# Fitting an antibody to a DUF3850 protein surface

How can an antibody satisfy a surface that mixes oily side chains, backbone hydrogen-bonding groups and charges of both signs? Such is this site on a DUF3850 domain-containing protein from Nostoc sp. All structures and binding outcomes here come from computation, and none is measured.

Target sequence: MITTTIHTLKTVEPYFSQVREKKKTFEIRRDDRYYKVGDILKLLKYDARQQKFSGDEVLAEVTHILDNYPALEYGYVVLSIKLLE

Starting antibody Fv: VH: DVQLQESGPSLVKPSQTLSLTCSVTGDSKLVDDLSWIRKFPGNRLEYMGYVLIGGATGYNPSLKSRISITRDTSKNQYYLDLNSVTTEDTATYYCANINLDYWGQGTLVTVSA VL: DIVLTQSPATLSVTPGNSVSLSCRASQSVNRFLHWYQQKSHESPRLLIKFASELESGIPSRFSGSGSGTDFTLSINSVETEDFGMYFCQQSIRTPYTFGGGTKLEIK

Computed backbone of the complex, before any changes:
């Protein structure tokens, strides 16, 4: 039985804004969280200078996973995402 | 399978710091991101905050600067510190993974003079 | 913070009857609403995730429905082991919040 999982991820600028504005429709991540199509990414905007989350969040659904691709460093995946409103 | 266990003192005096440890055994990858939750007398649950695998934390604004959540990856242990406690901090404290599907057994902490 | 309001506060039921528990959110939580059971002296137990996905190991007499702001947990043919507290919890926005609970008790 496949169940939906939320993956909570630290996301810094400019990538956070690029995703929120739909300019970036993917995420490249180390696959240390066992991503599945249909899972939810919770992207938390992180202020690296203050070392804390700003409070801004974006939710996106994983629609496709590219793994084991020759140009990707071992252990990394590309996640296609669709923003949730 | 994974097991979470809270430990620490059951009685803390007002103005002191409440300090708890969550120990994770078994398949610890299931709880890499960890959160703390407390249940007050009267059955009200409060999500206190979390720490992600890389060490970044997020805290409930209601706890403001009183809360600190840390981890020691070499020991598979997670820590909660809550400063300047009052009797209103009397609660059962739980650790759980961030999505709240694996919970510890809970530990009752009473704040009393 | 998103406030979750559960009703009724207490439900008294004779085993074998069916019940429905309500959770209403102060703003839309989409389907990011989860249901927990907590019996005396136990940890919360996840029953339903994402409004309607039954957690593994949970009896099929439990079901969930709703989206947005209005959610229902249904228990068909309540058994004596089902008595206890029930909480809803939202995960759309940090900090996560819980409802005030519904106590299910024997009539």
């Amino acid at each position: 039985m496949i169940t939906t999982t939320i993956h909570t991820l630290k996301t810094v600028e400019p990538y956070f804004s690029q995703v929120r504005e739909k300019k970036k429709t993917f995420e490249i991540r180390r696959d240390d969280r066992y991503y599945k199509v249909g899972d939810i990414l919770k992207l938390l905007k992180y202020d690296a200078r203050q070392q804390k989350f700003s409070g801004d969040e974006v939710l996106a659904e994983v629609t496709h996973i590219l793994d084991n691709y020759p140009a990707l460093e071992y252990g990394y995946v590309v996640l296609s995402i669709k923003l949730l409103e | 399978d994974v097991q979470l266990q809270e430990s620490g003192p059951s009685l803390v005096k007002p103005s002191q710091t409440l300090s708890l440890t969550c120990s994770v055994t078994g398949d610890s990858k299931l709880v890499d991101d960890l959160s703390w939750i407390r249940k007050f007398p009267g059955n009200r649950l409060e999500y206190m905050g979390y720490v992600l695998i890389g060490g970044a934390t997020g805290y409930n604004p209601s706890l403001k600067s009183r809360i600190s959540i840390t981890r020691d990856t070499s020991k598979n242990q997670y820590y909660l510190d809550l400063n300047s406690v009052t009797t209103e901090d009397t609660a059962t404290y739980y650790c759980a993974n961030i999505n709240l599907d694996y919970w510890g057994q809970g530990t009752l902490v009473t704040v009393s003079a | 913070d998103i406030v979750l309001t559960q009703s009724p506060a207490t439900l008294s039921v004779t085993p074998g009857n069916s019940v429905s528990l309500s959770c209403r959110a102060s703003q839309s939580v989409n389907r990011f609403l989860h249901w927990y059971q907590q019996k005396s002296h136990e940890s919360p137990r996840l029953l339903i995730k994402f409004a309607s996905e039954l957690e593994s190991g949970i009896p099929s007499r439990f079901s969930g429905s709703g989206s947005g702001t209005d959610f229902t947990l249904s228990i068909n043919s309540v058994e004596t082991e089902d008595f206890g507290m029930y909480f809803c919890q939202q995960s759309i926005r940090t900090p996560y919040t819980f409802g005030g609970g519904t106590k299910l008790e024997i009539k």

Numbering runs sequentially along each chain. Antibody residues are marked HC (heavy chain) or LC (light chain), and unmarked residues belong to the target.

In the starting model, LC Phe32 and LC Phe50 meet Ile6 and its neighbors, while HC Tyr50 and HC Leu52 lie against Phe53. The third light-chain loop, CDR-L3, hydrogen bonds to Lys42 and Glu57, and HC Asp33 pairs with Arg33. Each mutant is compared with the parent sequence, the best design up to that point.

## HC Y50L/LC K49L/LC F50N

What happens when two aromatic CDR residues shrink and a framework lysine becomes leucine?

Prediction: The combination is computed to be strongly unfavorable, leaving no reliable pose. In the parent, HC Tyr50 covers Leu44 and Phe53, LC Phe50 covers Thr4 and Ile6, and LC Lys49 hydrogen bonds to the Thr4 backbone. Removing both rings and that donor may strip away too much.

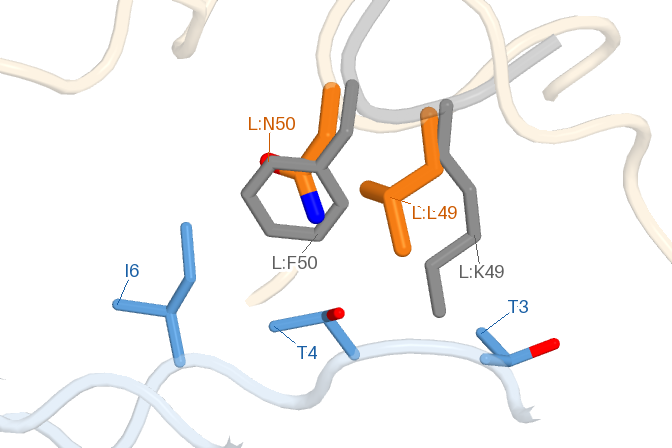
LC F50N and LC K49L near Thr3, Thr4 and Ile6, with old side chains gray, new ones orange and target residues blue. Dashes in these pictures mark polar contacts in a single prediction; a bond that most other predictions lack is treated as absent in the text.

## HC I98L/LC R93S

Does it matter if a CDR-H3 isoleucine becomes its isomer and a CDR-L3 arginine becomes serine?

Prediction: This pair is computed to be highly unfavorable. HC Leu98 still meets Thr8, and LC Ser93 grazes Lys42 and Glu57 as arginine did. However, LC Ile92 and LC Thr94 lose backbone hydrogen bonds to Lys42 and Glu57, respectively, and LC Tyr96 leaves Lys42, suggesting a loosened CDR-L3.

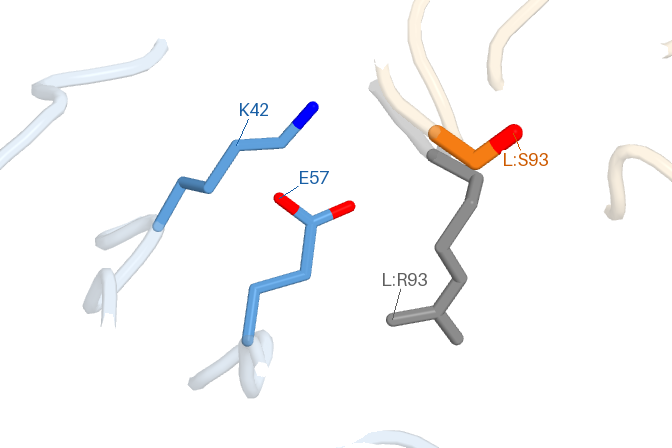
LC R93S beside Lys42 and Glu57.

## LC F50W/LC I92L

How do a larger CDR-L2 ring and a differently branched CDR-L3 side chain fare?

Prediction: Together they are computed to be very unfavorable, with no dependable pose. Tryptophan may be too bulky for the space LC Phe50 fills against Thr4 and Ile6. Leucine could also disturb the LC 92 backbone bond to Lys42.

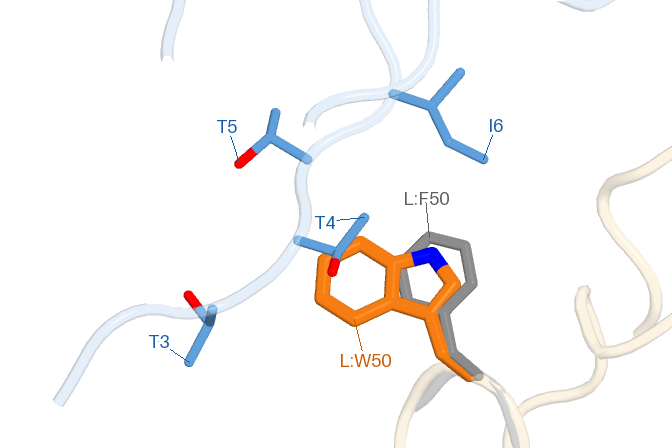
LC F50W near Thr3, Thr4, Thr5 and Ile6, overlaid on the parent's pose.

## HC Y50V/LC T94R

What follows from a smaller residue in CDR-H2 and a long, positive one in CDR-L3?

Prediction: The change is computed to be strongly unfavorable, and placement becomes uncertain. Valine probably cannot span Leu44 and Phe53 as HC Tyr50 does. Arginine might seem suited to Glu57, but it removes the short LC Thr94 hydroxyl already bonded there.

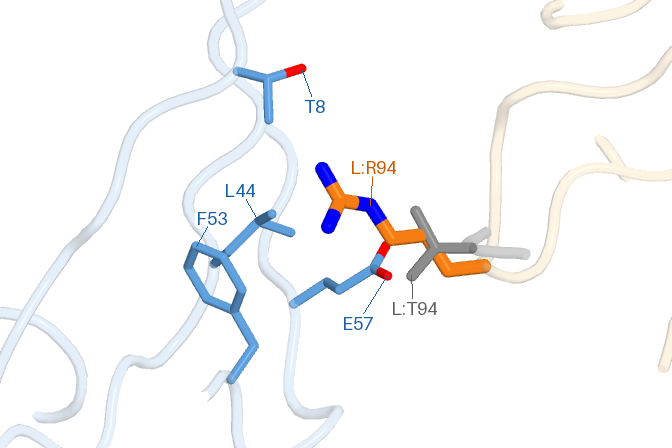
LC T94R with Thr8, Leu44, Phe53 and Glu57, overlaid on the parent's pose.

## LC L54F/LC R93H

What do new rings in CDR-L2 and CDR-L3 do?

Prediction: They are computed to be favorable, and this mutant becomes the parent sequence. LC Phe54 brushes Thr3 as well as Met1, which leucine already reached. LC His93 keeps arginine's faint contact with Lys42 and Glu57. Elsewhere, HC Leu30 gains packing against Tyr34, and HC Ile53 against Asp32. The local contacts do little to explain the gain.

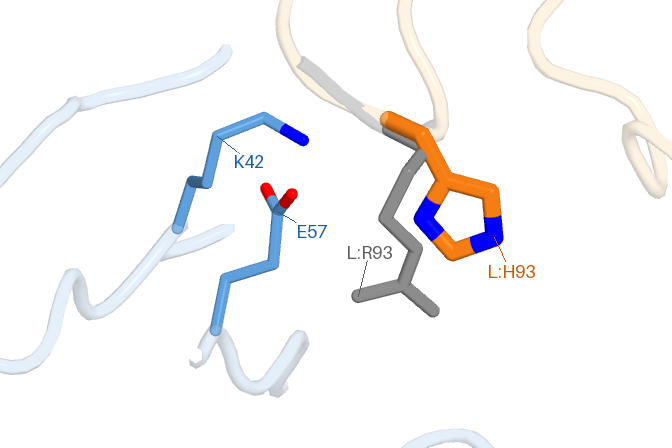
LC R93H beside Lys42 and Glu57.

## HC I98V/LC N30S

Is anything altered by trimming one side chain each in CDR-H3 and CDR-L1?

Prediction: The trimming is computed to be roughly neutral, so the parent sequence stays. HC Val98 only skims Thr8, against which isoleucine packs, and neither residue at LC 30 makes lasting contact. HC Lys29 gains a hydrogen bond to the Asp31 backbone. Close packing on Thr8 seems to have some leeway.

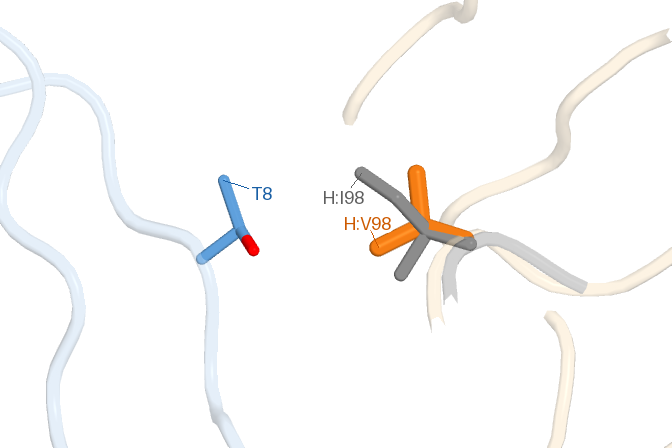
HC I98V beside Thr8.

## HC I53E/LC E53Q

What if CDR-H2 gains a negative charge while CDR-L2 gives one up?

Prediction: That exchange is computed to be unfavorable. LC Gln53 preserves glutamate's hydrogen bonds to Thr4 and adds packing on Thr3. HC Glu53 forms a salt bridge with Arg33 but puts negative charge beside Asp32, where isoleucine had packed. Heavy-chain contacts with Tyr34 and Thr8 also disappear. Repulsion may outweigh the new bridge.

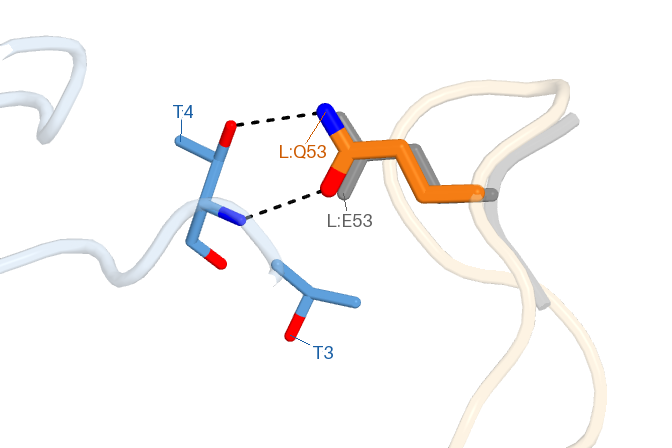
LC E53Q beside Thr3 and Thr4.

## HC D33E/LC R31M

How does a longer CDR-H1 acid combine with the loss of a CDR-L1 charge?

Prediction: The pairing is computed to be unfavorable. HC Glu33 retains the Arg33 salt bridge, but HC Lys29 and HC Leu30 let go of Tyr34, perhaps because the extra length displaces their loop. LC Met31 grazes only Ile40, whereas arginine also reached Thr4.

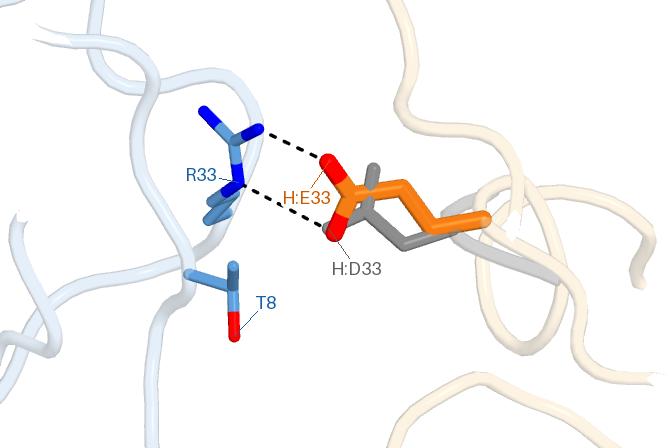
HC D33E with Thr8 and Arg33.

## HC A56S/LC E53Q/LC I92Y

What comes of adding a CDR-H2 hydroxyl, a CDR-L2 amide and a CDR-L3 ring?

Prediction: Overall, the set is computed to be about neutral and is not carried forward. LC Tyr92 keeps the backbone bond to Lys42 and newly packs on Leu59, while its neighbors settle against Glu57. LC Gln53 maintains the Thr4 bonds. HC Ser56 retains alanine's contact with Phe53 but not Tyr46, and HC Leu30 leaves Tyr34. Gains and losses may cancel.

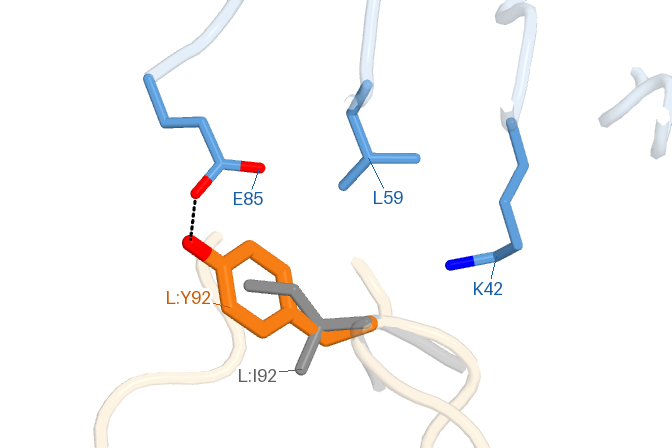
LC I92Y with Lys42, Leu59 and Glu85.

## HC I53E/LC E53Q/LC I92Y

What happens when the same light-chain replacements accompany a CDR-H2 glutamate?

Prediction: This version is computed to be severely unfavorable, without a trustworthy pose. Since the light-chain pair is tolerated alongside HC Ser56, suspicion falls on HC Glu53 near Asp32. Yet the drop is larger than for HC I53E/LC E53Q alone, so the effect of LC Tyr92 appears to depend on context.

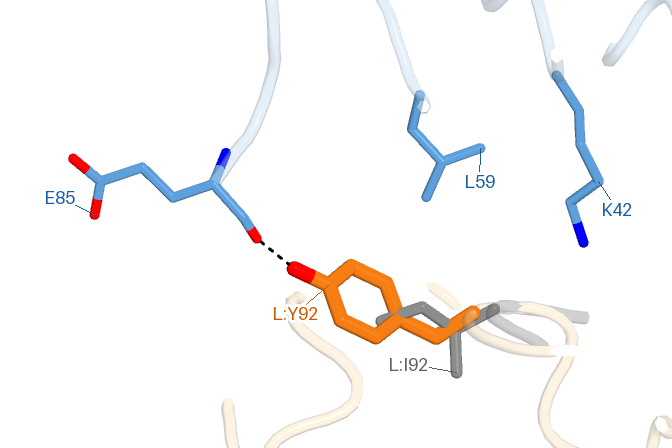
LC I92Y near Lys42, Leu59 and Glu85.

## HC Y50D/LC S91L

How does an acid in CDR-H2 behave with a leucine in CDR-L3?

Prediction: These replacements are computed to be strongly unfavorable. The pose shifts, and neither new residue holds the target, giving up packing on Leu44 and Phe53 and the LC Ser91 backbone bond to Lys42. HC Asp33 trades its Arg33 salt bridge for a hydrogen bond to Thr8. New contacts from HC Leu52 to Leu44 and LC Tyr96 to Lys42 apparently cannot compensate.

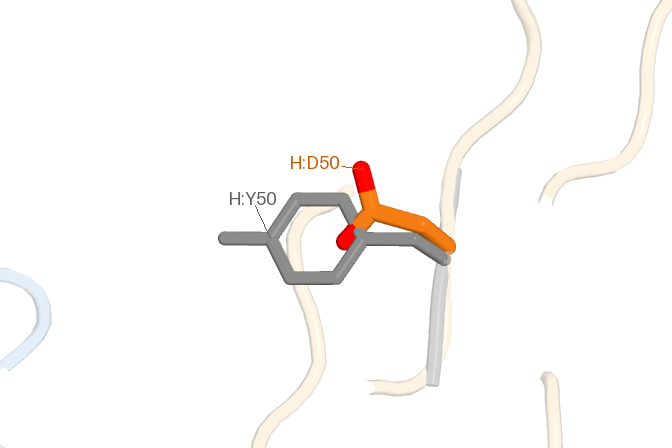
HC Y50D, with the parent overlaid on the mutant's pose and no target residue close enough to draw.

## HC Y50A/LC T94V

What results from alanine in CDR-H2 and a hydroxyl-to-methyl swap in CDR-L3?

Prediction: The result is computed to be very unfavorable, with no settled pose. Alanine offers little to Leu44 and Phe53, and valine has no hydroxyl for Glu57, which LC Thr94 holds through its backbone. Every mutant lacking HC Tyr50 so far does much worse, suggesting that the ring matters, though it is never replaced alone.

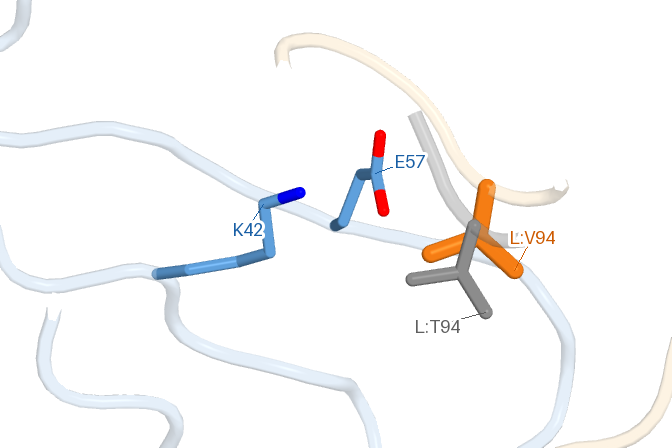
LC T94V beside Lys42 and Glu57.

## HC N99S/LC N30D

What if two asparagines, in CDR-H3 and CDR-L1, become serine and aspartate?

Prediction: The double replacement is computed to be highly unfavorable, and no convincing pose emerges. HC Asn99 packs on Ile6 and hydrogen bonds to its backbone, which serine may be too short to reach. LC Asn30 has no stable contact to lose, although the added charge could contribute.

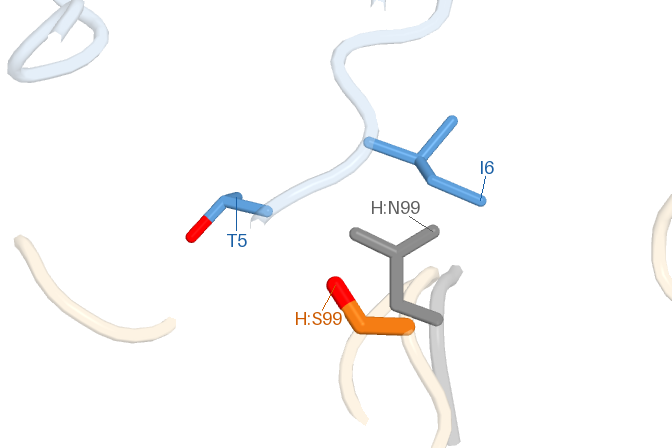
HC N99S beside Thr5 and Ile6.

## HC G54D/HC A56S/LC I92Y

How do two polar additions to CDR-H2 work with tyrosine in CDR-L3?

Prediction: This trio is computed to be favorable and becomes the parent sequence. HC Asp54 forms a salt bridge with Lys10, where glycine made no lasting contact. HC Ser56 keeps Phe53 but loses Tyr46, and LC Tyr92 adds Leu59 packing to its Lys42 bond. Some heavy-chain packing on Tyr34 and Thr8 is lost. The bridge is a plausible contributor, but the earlier neutral trio also carried LC E53Q, so its effect is not isolated.

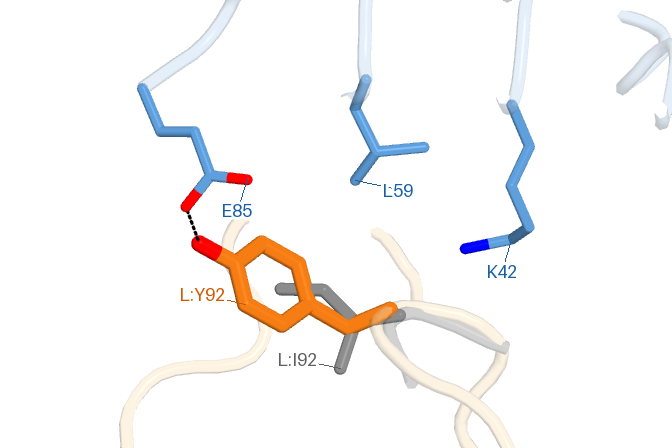
LC I92Y among Lys42, Leu59 and Glu85.

## LC F32W/LC F50S/LC E53S

What happens when a CDR-L1 ring grows and two CDR-L2 residues become serine?

Prediction: The mutant is computed to be strongly unfavorable and lacks a reliable pose. LC Phe32 fits among Ile6, Ile40, Leu59 and Leu84, where tryptophan may be cramped. The serines remove the LC Phe50 ring and the LC Glu53 side chain that bonds to Thr4. With smaller and larger replacements both faring poorly, LC 50 may need phenylalanine's particular shape.

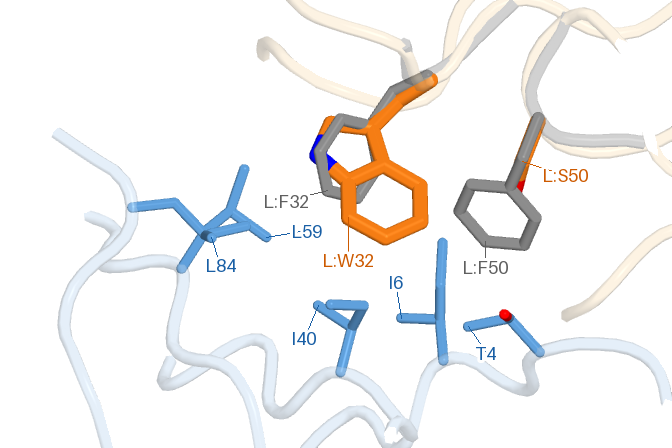
LC F32W and LC F50S with Thr4, Ile6, Ile40, Leu59 and Leu84, overlaid on the parent's pose.

## HC I98Y/LC Y92N/LC H93D

What follows when CDR-H3 gains a ring and CDR-L3 trades two for small polar residues?

Prediction: This rearrangement is computed to be sharply unfavorable, leaving the pose unresolved. Tyrosine may crowd Thr8, and asparagine probably cannot cover Leu59 as LC Tyr92 does. LC Asp93 would put negative charge where histidine packs against acidic Glu57.

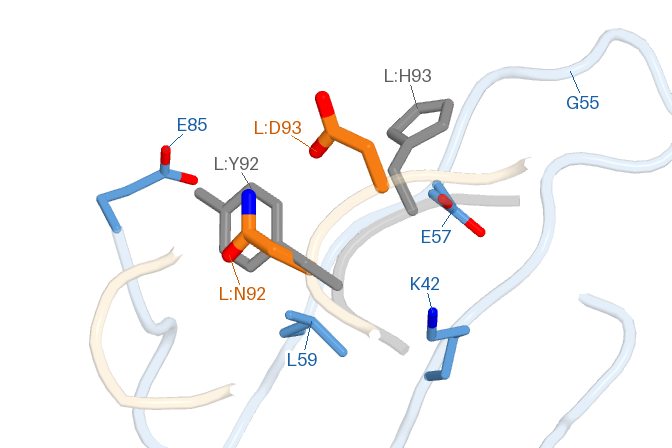
LC Y92N and LC H93D with Lys42, Gly55, Glu57, Leu59 and Glu85.

## HC D32N/LC N30L

What if a CDR-H1 acid becomes an amide and a CDR-L1 amide becomes leucine?

Prediction: The pair is computed to be favorable and is kept. Neither old residue contacts the target steadily. HC Asn32 now hydrogen bonds to the backbone of the target's Asp32, and LC Leu30 brushes Leu84. HC Asp27 also engages Tyr34, and HC Lys29 packs on Asp32. Trading a negative charge for a donor may let CDR-H1 approach this acidic spot.

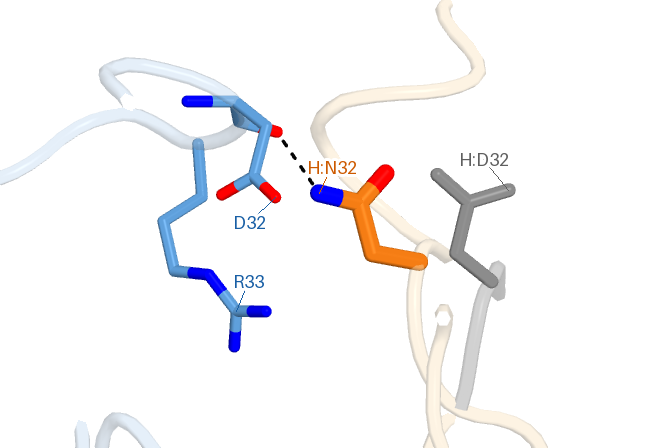
HC D32N beside the target's Asp32 and Arg33.

## What this target wants from a binder

The best design carries HC D32N/G54D/A56S and LC N30L/L54F/I92Y/R93H. It has a confidently modelled interface and is predicted to be far more favorable than the start.

Final sequence: VH: DVQLQESGPSLVKPSQTLSLTCSVTGDSKLVNDLSWIRKFPGNRLEYMGYVLIDGSTGYNPSLKSRISITRDTSKNQYYLDLNSVTTEDTATYYCANINLDYWGQGTLVTVSA VL: DIVLTQSPATLSVTPGNSVSLSCRASQSVLRFLHWYQQKSHESPRLLIKFASEFESGIPSRFSGSGSGTDFTLSINSVETEDFGMYFCQQSYHTPYTFGGGTKLEIK

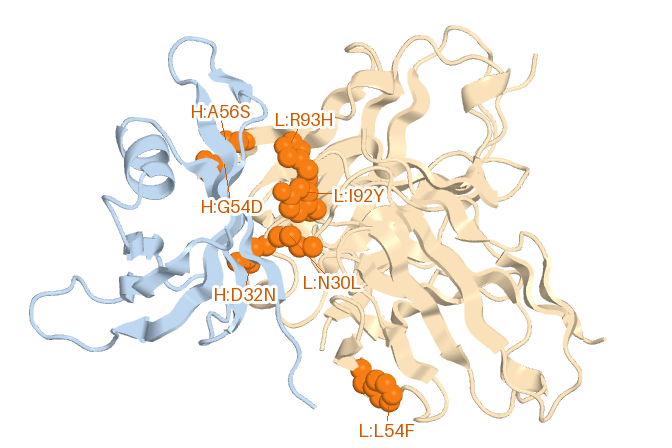
The final complex, with the target pale blue, the antibody pale orange and side chains that differ from the start as orange spheres.

Because replacements come in groups, the preferences at single positions remain inferences. The predictions favor aromatic cover for the hydrophobic patches: LC Phe32 and LC Phe50 around Ile6, HC Tyr50 on Leu44, and LC Tyr92 on Leu59. HC Leu52 covers Phe53, and a compact, beta-branched isoleucine or valine at HC 98 suits Thr8.

They also favor well-placed hydrogen bonds, from HC Asn99 to the Ile6 backbone, LC Lys49 and LC Glu53 to Thr4, and HC Asn32 to the Asp32 backbone. Glutamine appears acceptable at LC 53. CDR-L3 should keep its backbone bonds to Lys42, with LC His93 and LC Thr94 against Glu57.

Acidic side chains are favored at HC 33 and HC 54, where aspartates pair with Arg33 and Lys10. The predictions argue against acids beside Asp32 or Glu57, against shrinking or enlarging the central rings, and against replacements that loosen CDR-L3.